The target is a GrpB family protein from Mesotoga.

Target sequence: MRGKPVIVEEYSTAWPRLFKEEAERISASLNELQKTIEHIGSTAVPGLQAKPVIDIMIGVSSLEQADSCVPSIERTGYLYSPEHEDSMPERRYFERSGSEIYYHVHMVVFGSKFWKEHIFFRNYLR

Starting binder: MSEEDRRILKEIAKVWHEADLAGDGNFPREELERLADRLPPELSRELKEIFRRRSFSELSEFLKRQ

Folding the sequences together gives this model.
Amino acid sequence: MRGKPVIVEEYSTAWPRLFKEEAERISASLNELQKTIEHIGSTAVPGLQAKPVIDIMIGVSSLEQADSCVPSIERTGYLYSPEHEDSMPERRYFERSGSEIYYHVHMVVFGSKFWKEHIFFRNYLR
Amino acid sequence: MSEEDRRILKEIAKVWHEADLAGDGNFPREELERLADRLPPELSRELKEIFRRRSFSELSEFLKRQ
Repeated sequence: MRGKPVIVEEYSTAWPRLFKEEAERISASLNELQKTIEHIGSTAVPGLQAKPVIDIMIGVSSLEQADSCVPSIERTGYLYSPEHEDSMPERRYFERSGSEIYYHVHMVVFGSKFWKEHIFFRNYLR
Repeated sequence: MSEEDRRILKEIAKVWHEADLAGDGNFPREELERLADRLPPELSRELKEIFRRRSFSELSEFLKRQ
């Protein structure tokens, strides 16, 4: 049983491209659902060393809509992790491992507190 | 506010927002307090209360005021 590696790396100029490619894959699985997708977390901050985790935030219209998206997100290879909802019921959380990078999806209501705060912190660090 | 103070505030923001995104219940209080200890006493005291309450929204409001 292994935990995730906890290794901070220098900023990689590939991180924005990996985000964009993954966001496009996810968006395609959601078809015409109205959503907004943002790169958040430390890998969204140019020049900032970070663990190689692409944090993807998806804003939808309601948590019920987020729940309806779970099968679609899982079909792109993500693992849905509902146990985090005990402490953070406003978010649906998914993760996937790439070969040298990890992807975390945070599905929340657009414009919610979680949405606004993580946009703020990304911009504060930029 | 000094350039060093601003750098420390950004490091605090980085540490906490990464922990919040992880969402696994781990809260890096000791690391955050060590960073806050390098700030002027007024800022350090307010931040430590925010850390004790584990309120991410209070951190964001505090940072907006700086």

Every structure and outcome here is a computed prediction, not the result of an assay.

## Mutant 1: L9->A/L21->Y

Both edits fall in the binder's first helix. L9 only grazes the target's Y124, while L21 nestles among target residues I40, D55, H106 and H118 and hydrogen-bonds to R91 through its backbone. The mutant is predicted to underperform the incumbent, here the starting binder, by a wide margin.

A9 still grazes Y124, but Y21 keeps only D55, and the binder's E18 and D20 lose their hydrogen bonds. Tyrosine is probably too bulky for the leucine's niche, though the edit at 9 may contribute.

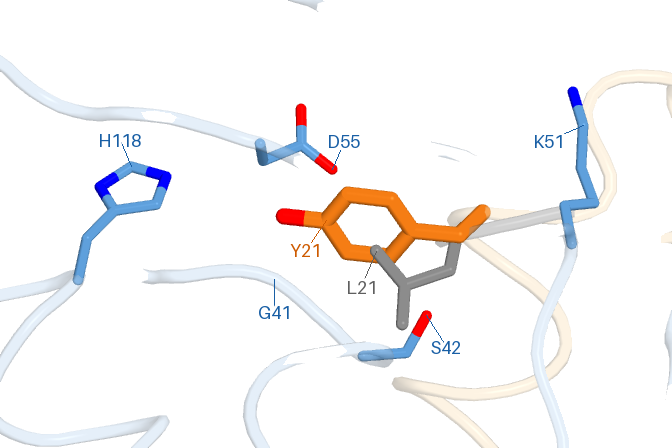
L21->Y near target G41, S42, D55 and H118, with the old binder laid onto the new pose, the old side chain gray, the new one orange and target residues blue. Throughout, dashed lines are the polar contacts of just the one model drawn; the text follows the consensus of the predictions, so the two can differ.

## Mutant 2: A13->G/F56->L

The binder's A13, in helix 1, lies against the target's F121 and Y124. Its F56, in helix 4, rests on target E117, H118 and F121. The computed verdict is that the pair makes little difference, so the incumbent stays.

G13 merely brushes F121, and L56 gives up H118. Meanwhile the binder's G23 and D24 reach target S87 and H84, which may offset those losses.

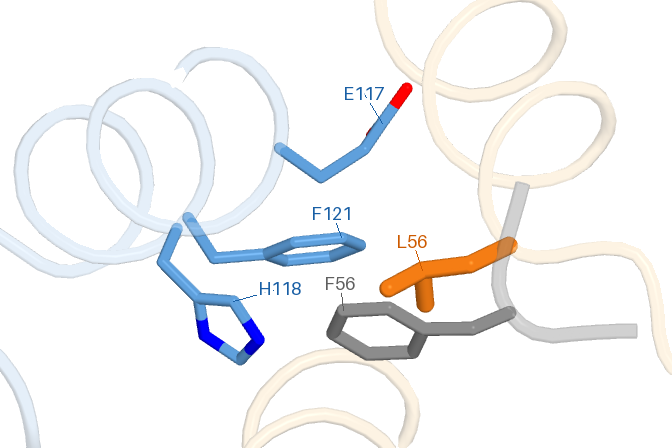
F56->L beside target E117, H118 and F121.

## Mutant 3: K10->R

K10, in binder helix 1, lies along the target's Y124 and L125. Against the incumbent, the prediction comes out worse.

R10 keeps both contacts and adds hydrogen bonds to the backbone of those residues. The contacts don't explain the decline, but they show that extra hydrogen bonds need not improve a design.

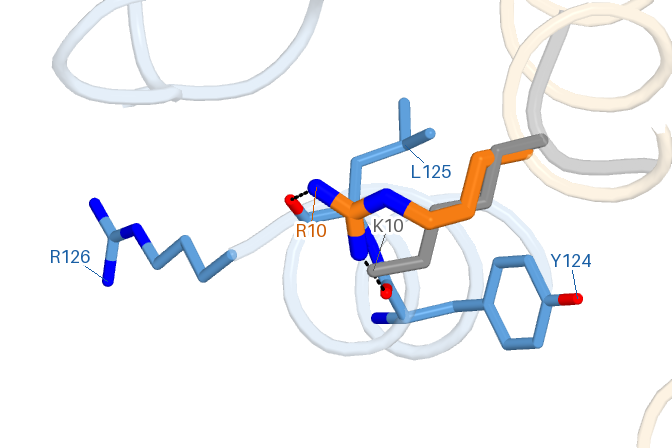
K10->R beside target Y124, L125 and R126.

## Mutant 4: L43->K/F56->L

L43 sits in binder helix 3 with no lasting hold on the target, and F56 meets target E117, H118 and F121. This mutant is predicted to bind more tightly than the incumbent, and both edits carry forward.

K43 also stays off the interface. L56 again lets go of H118, and the binder's H17 now touches and hydrogen-bonds to that residue. The smaller leucine may leave it room, but that bond did not appear in mutant 2, and neither edit can take the credit alone.

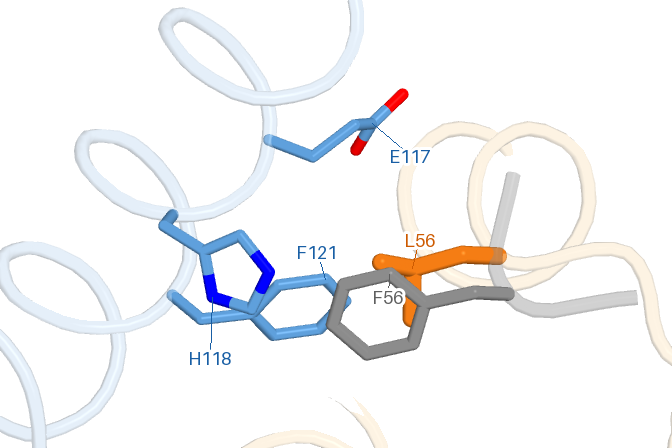
F56->L with target E117, H118 and F121.

## Mutant 5: D20->P/A22->I

Near the end of binder helix 1, D20 hydrogen-bonds to the target's H118, and A22 skims target H84 and R91. The mutant is expected to fall far short of the incumbent.

P20 has no stable contact, I22 only brushes target H104, and the binder's H17 loses its bond to H118 too. Proline cannot replace aspartate's hydrogen bond and tends to disrupt helices, making it a likely culprit, although the bulkier isoleucine may also hurt.

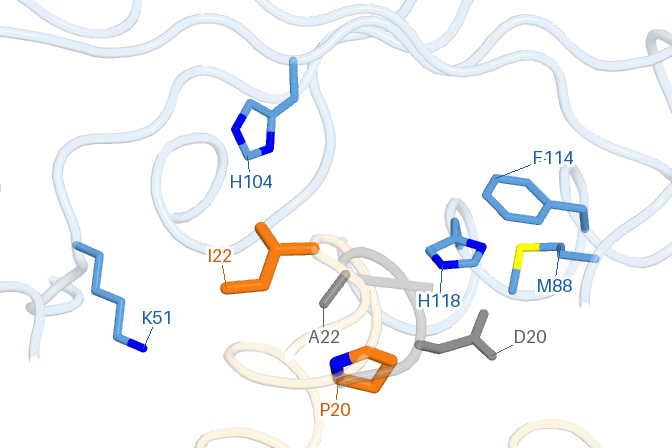
D20->P/A22->I near target M88, H104, F114 and H118.

## Mutant 6: L9->K/E18->I

In binder helix 1, L9 is at the fringe of the target's Y124, and E18 hydrogen-bonds to target S42. The predicted verdict is strongly detrimental.

K9 remains marginal. I18 leans on target L48 and Q49 instead of S42, and the binder's H17 trades H118 for S42 and L125. Losing a polar anchor plausibly lets the helix shift, though this pair cannot isolate the cause.

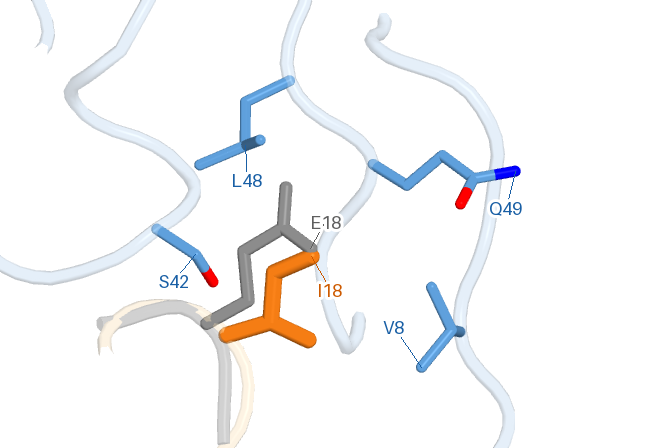
E18->I near target S42, L48 and Q49, with the old binder laid onto the new pose.

## Mutant 7: D20->E/K64->M

The binder's D20 both touches and hydrogen-bonds to target H118, while K64, in helix 4, rests against target F120. Next to the incumbent, the computed result is much worse.

M64 keeps F120, but E20 loses the hydrogen bond and only skims target M88, R91 and H118. The charge is unchanged, so aspartate's shorter reach may be what matters. That would fit mutant 5, though both changes at 20 came with a second edit.

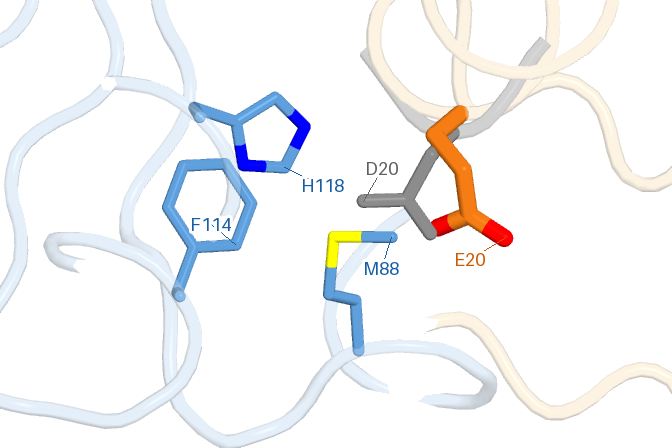
D20->E near target M88, F114 and H118.

## Mutant 8: L21->W/L56->I

The binder's L21 is surrounded by target I40, D55, H106, F114 and H118, with its backbone bonded to R91. Its L56 touches target E117 and F121. Predicted binding is far weaker than the incumbent's.

W21 loses D55 and the R91 bond, while I56 swaps E117 for H118. As with tyrosine, a large ring at 21 seems to fit poorly. Isoleucine, which branches close to the backbone and suits helices less well, could add to the cost.

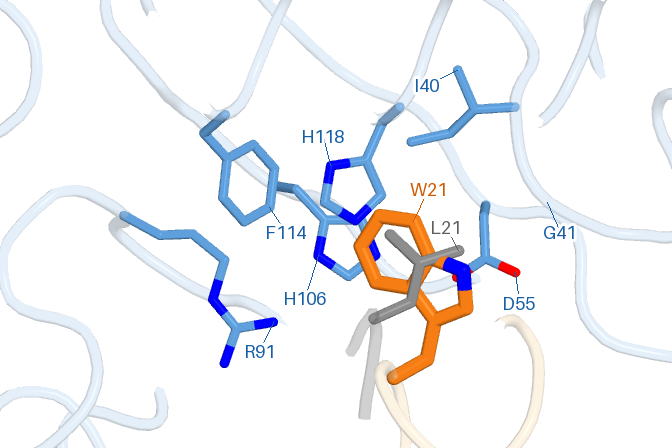
L21->W among target I40, D55, R91, H106, F114 and H118.

## Mutant 9: K14->E/D24->N

K14, in binder helix 1, lies against target L48 and L125. D24, in the following loop, has no consistent partner. The mutant is predicted to perform like the incumbent and is not adopted.

E14 keeps both leucine contacts despite the reversed charge, and N24 touches target H84. Position 14 probably contributes through the carbon stem of its side chain more than through its tip.

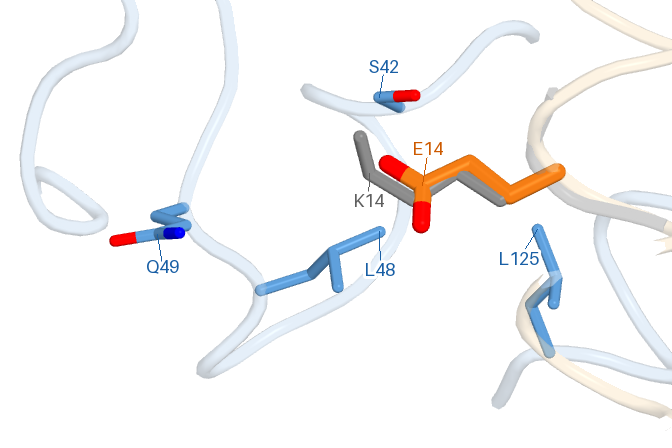
K14->E near target S42, L48, Q49 and L125.

## Mutant 10: K10->V/N26->M

The binder's K10 spans target Y124 and L125, while its loop residue N26 makes no regular contact with the target. The modelled verdict is detrimental.

V10 reaches only Y124, M26 gains nothing, and the binder's L21 loses its bond to target R91. Valine may be too short, but arginine also fared worse, so reach cannot be the whole story. The loop edit could matter too.

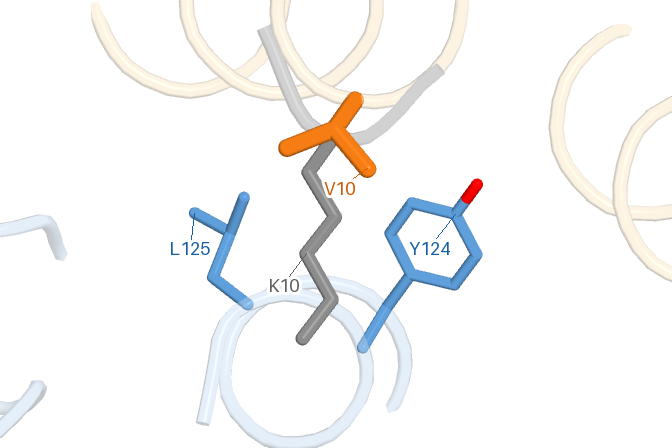
K10->V beside target Y124 and L125.

## Mutant 11: E18->N

E18, in binder helix 1, hydrogen-bonds to the target's S42. With this single edit, the prediction is worse than for the incumbent.

N18 still bonds to S42, though the binder's L21 slips off target I40. The hydrogen bond alone is apparently not enough. Glutamate's length, charge or greater liking for helices may also count.

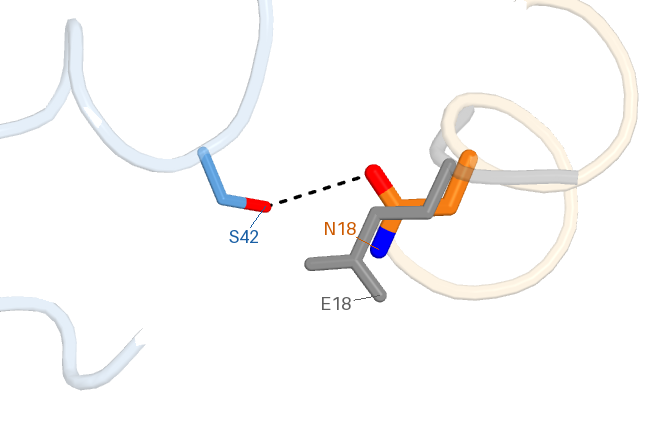
E18->N beside target S42.

## Mutant 12: S60->M

S60, in binder helix 4, hydrogen-bonds to target E117 and touches F120 and F121. The mutant is expected to bind more tightly than the incumbent and takes its place.

M60 gives up the hydrogen bond and lies across all three residues. A long, flexible, nonpolar side chain probably covers the phenylalanines better than serine can. The binder's S57 picks up a backbone hydrogen bond with E117, while its H17 loses H118, so that contact looks dispensable.

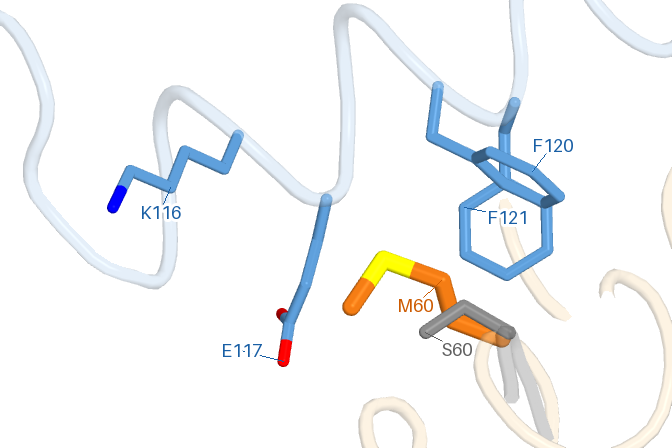
S60->M against target K116, E117, F120 and F121.

## Mutant 13: A22->F

A22, at the end of binder helix 1, makes only glancing contact with target R91. The mutant is predicted to trail the incumbent badly.

F22 does no more than skim target H84 and R91, and the binder's H17 loses target S42. These small changes don't explain so large a drop. Together with the isoleucine in mutant 5, the result suggests that this position does not welcome a bulky hydrophobic side chain.

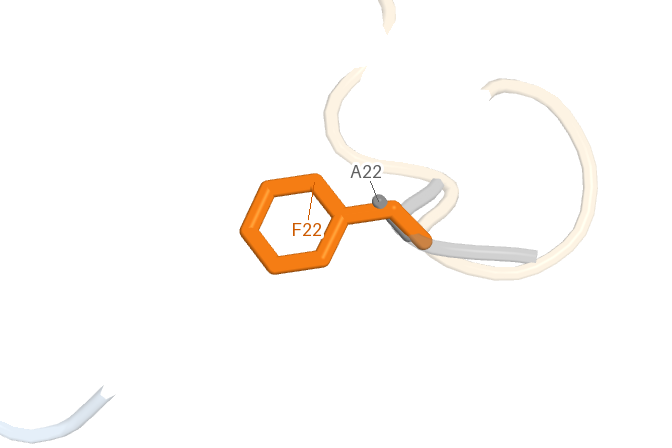
A22->F, with no target residue close enough to be drawn.

## Mutant 14: R29->E/R45->E

R29 and R45 sit in binder helices 2 and 3, and neither keeps in touch with the target. The computed verdict is beneficial, and this mutant becomes the incumbent.

Neither glutamate engages the target, and the interface contacts are unchanged. The charge reversals might act on the binder's own fold or through longer-range electrostatics, but that is speculation, and their effects cannot be separated.

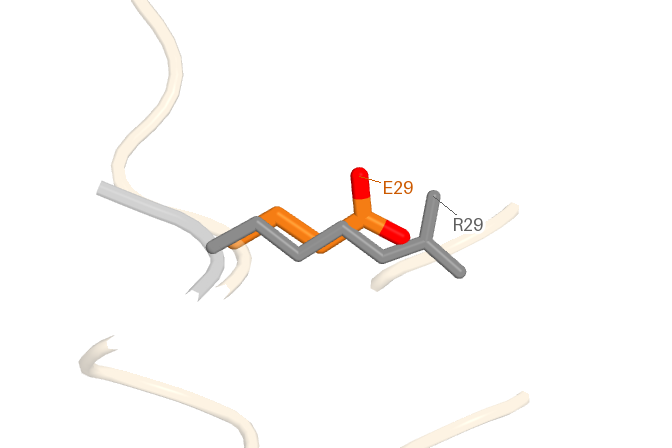
R29->E, with no target residue near enough to be drawn.

## Mutant 15: A13->K

The binder's A13 tucks its methyl group against target F121 and Y124. Compared with the incumbent, the prediction is far worse.

The binder can no longer be placed reliably on the target, so there are no new contacts to trust. A long, charged lysine probably cannot fit where helix 1 runs so close to these aromatic rings.

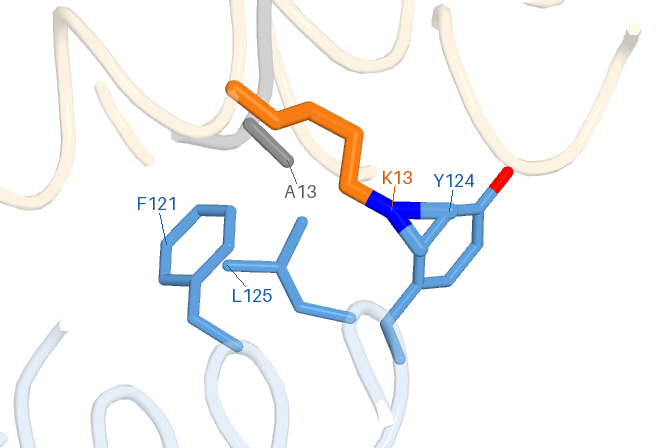
A13->K near target F121, Y124 and L125.

## Mutant 16: K14->R/L63->H

The binder's K14 touches target L48 and L125. Its L63, in helix 4, sits against target F120, F121 and Y124. The mutant is predicted to bind much less tightly than the incumbent.

R14 keeps both leucines, while H63 loses F121. Since position 14 seemed to tolerate even glutamate, the likelier cause is putting a polar histidine on the aromatic patch.

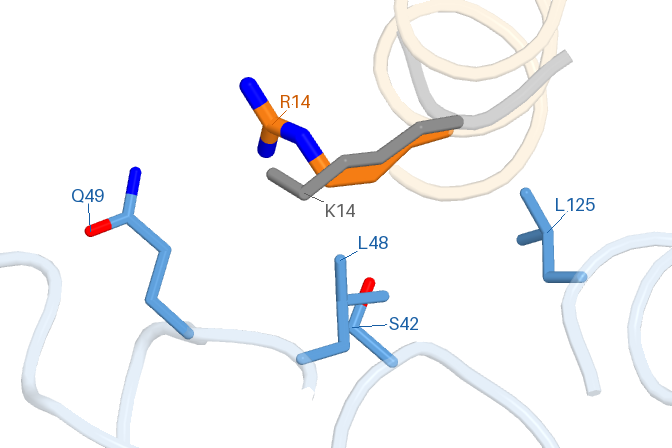
K14->R near target S42, L48, Q49 and L125.

## Mutant 17: A13->G/E18->V

In binder helix 1, A13 meets target F121 and Y124, and E18 bonds to target S42. The mutant is expected to underperform the incumbent severely.

G13 only grazes target F121 and L125, and V18 abandons S42 for L48, echoing the isoleucine in mutant 6. Glycine was tolerated in mutant 2, in a different background, so suspicion falls mainly on valine. Both residues may also weaken the helix.

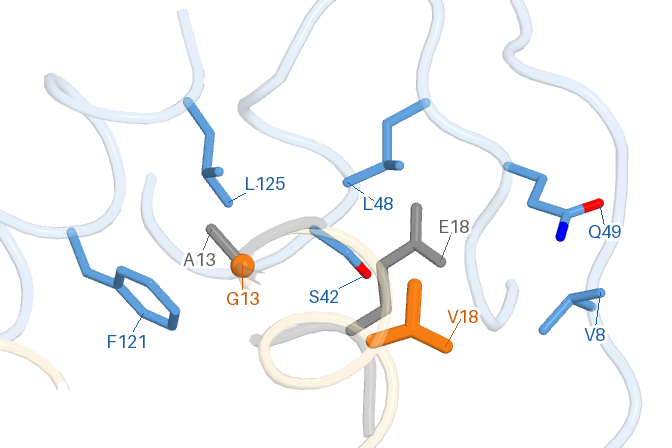
A13->G/E18->V near target S42, L48, F121 and L125, with the old binder laid onto the new pose.

## What this target wants

The best design is mutant 14, which carries R29->E/L43->K/R45->E/F56->L/S60->M. It is predicted to be far better than the starting binder, and its interface is modelled with confidence.

Final binder: MSEEDRRILKEIAKVWHEADLAGDGNFPEEELERLADRLPPEKSEELKEIFRRRSLSELMEFLKRQ

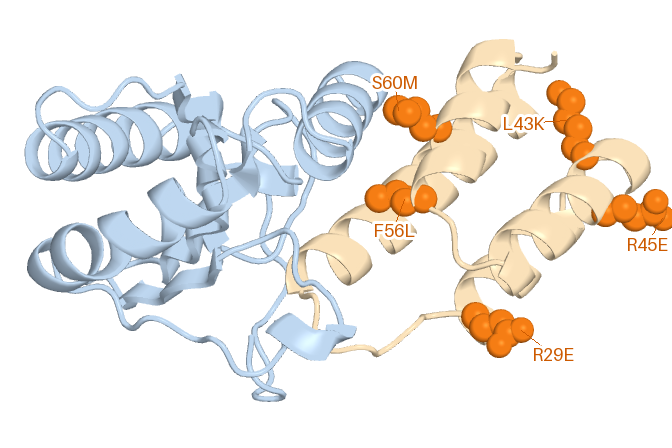
The final complex, with the target pale blue, the binder pale orange and side chains that differ from the start as orange spheres.

The predictions favor nonpolar cover for the target's F120, F121 and Y124. Binder helix 4 supplies it through L56, L59, M60 and L63, with methionine at 60 the only improvement traced to a single edit. Helix 1 adds a small residue at 13, ideally alanine, and H17, which also touches F121 but was never varied.

Elsewhere on helix 1, they favor lysine at 10 along target Y124 and L125, and a long side chain at 14, where charge seems secondary. Glutamate suits 18, facing target S42, and aspartate suits 20, facing target H118. Leucine at 21 fits the niche around target D55, H106, F114 and H118.

They disfavor lysine at 13, branched hydrophobics at 18, proline or glutamate at 20, large rings at 21, bulk at 22 and histidine at 63, though several of these were seen only in paired edits. Charged replacements away from the interface, at 29, 43 and 45, accompany predicted gains that their contacts leave unexplained.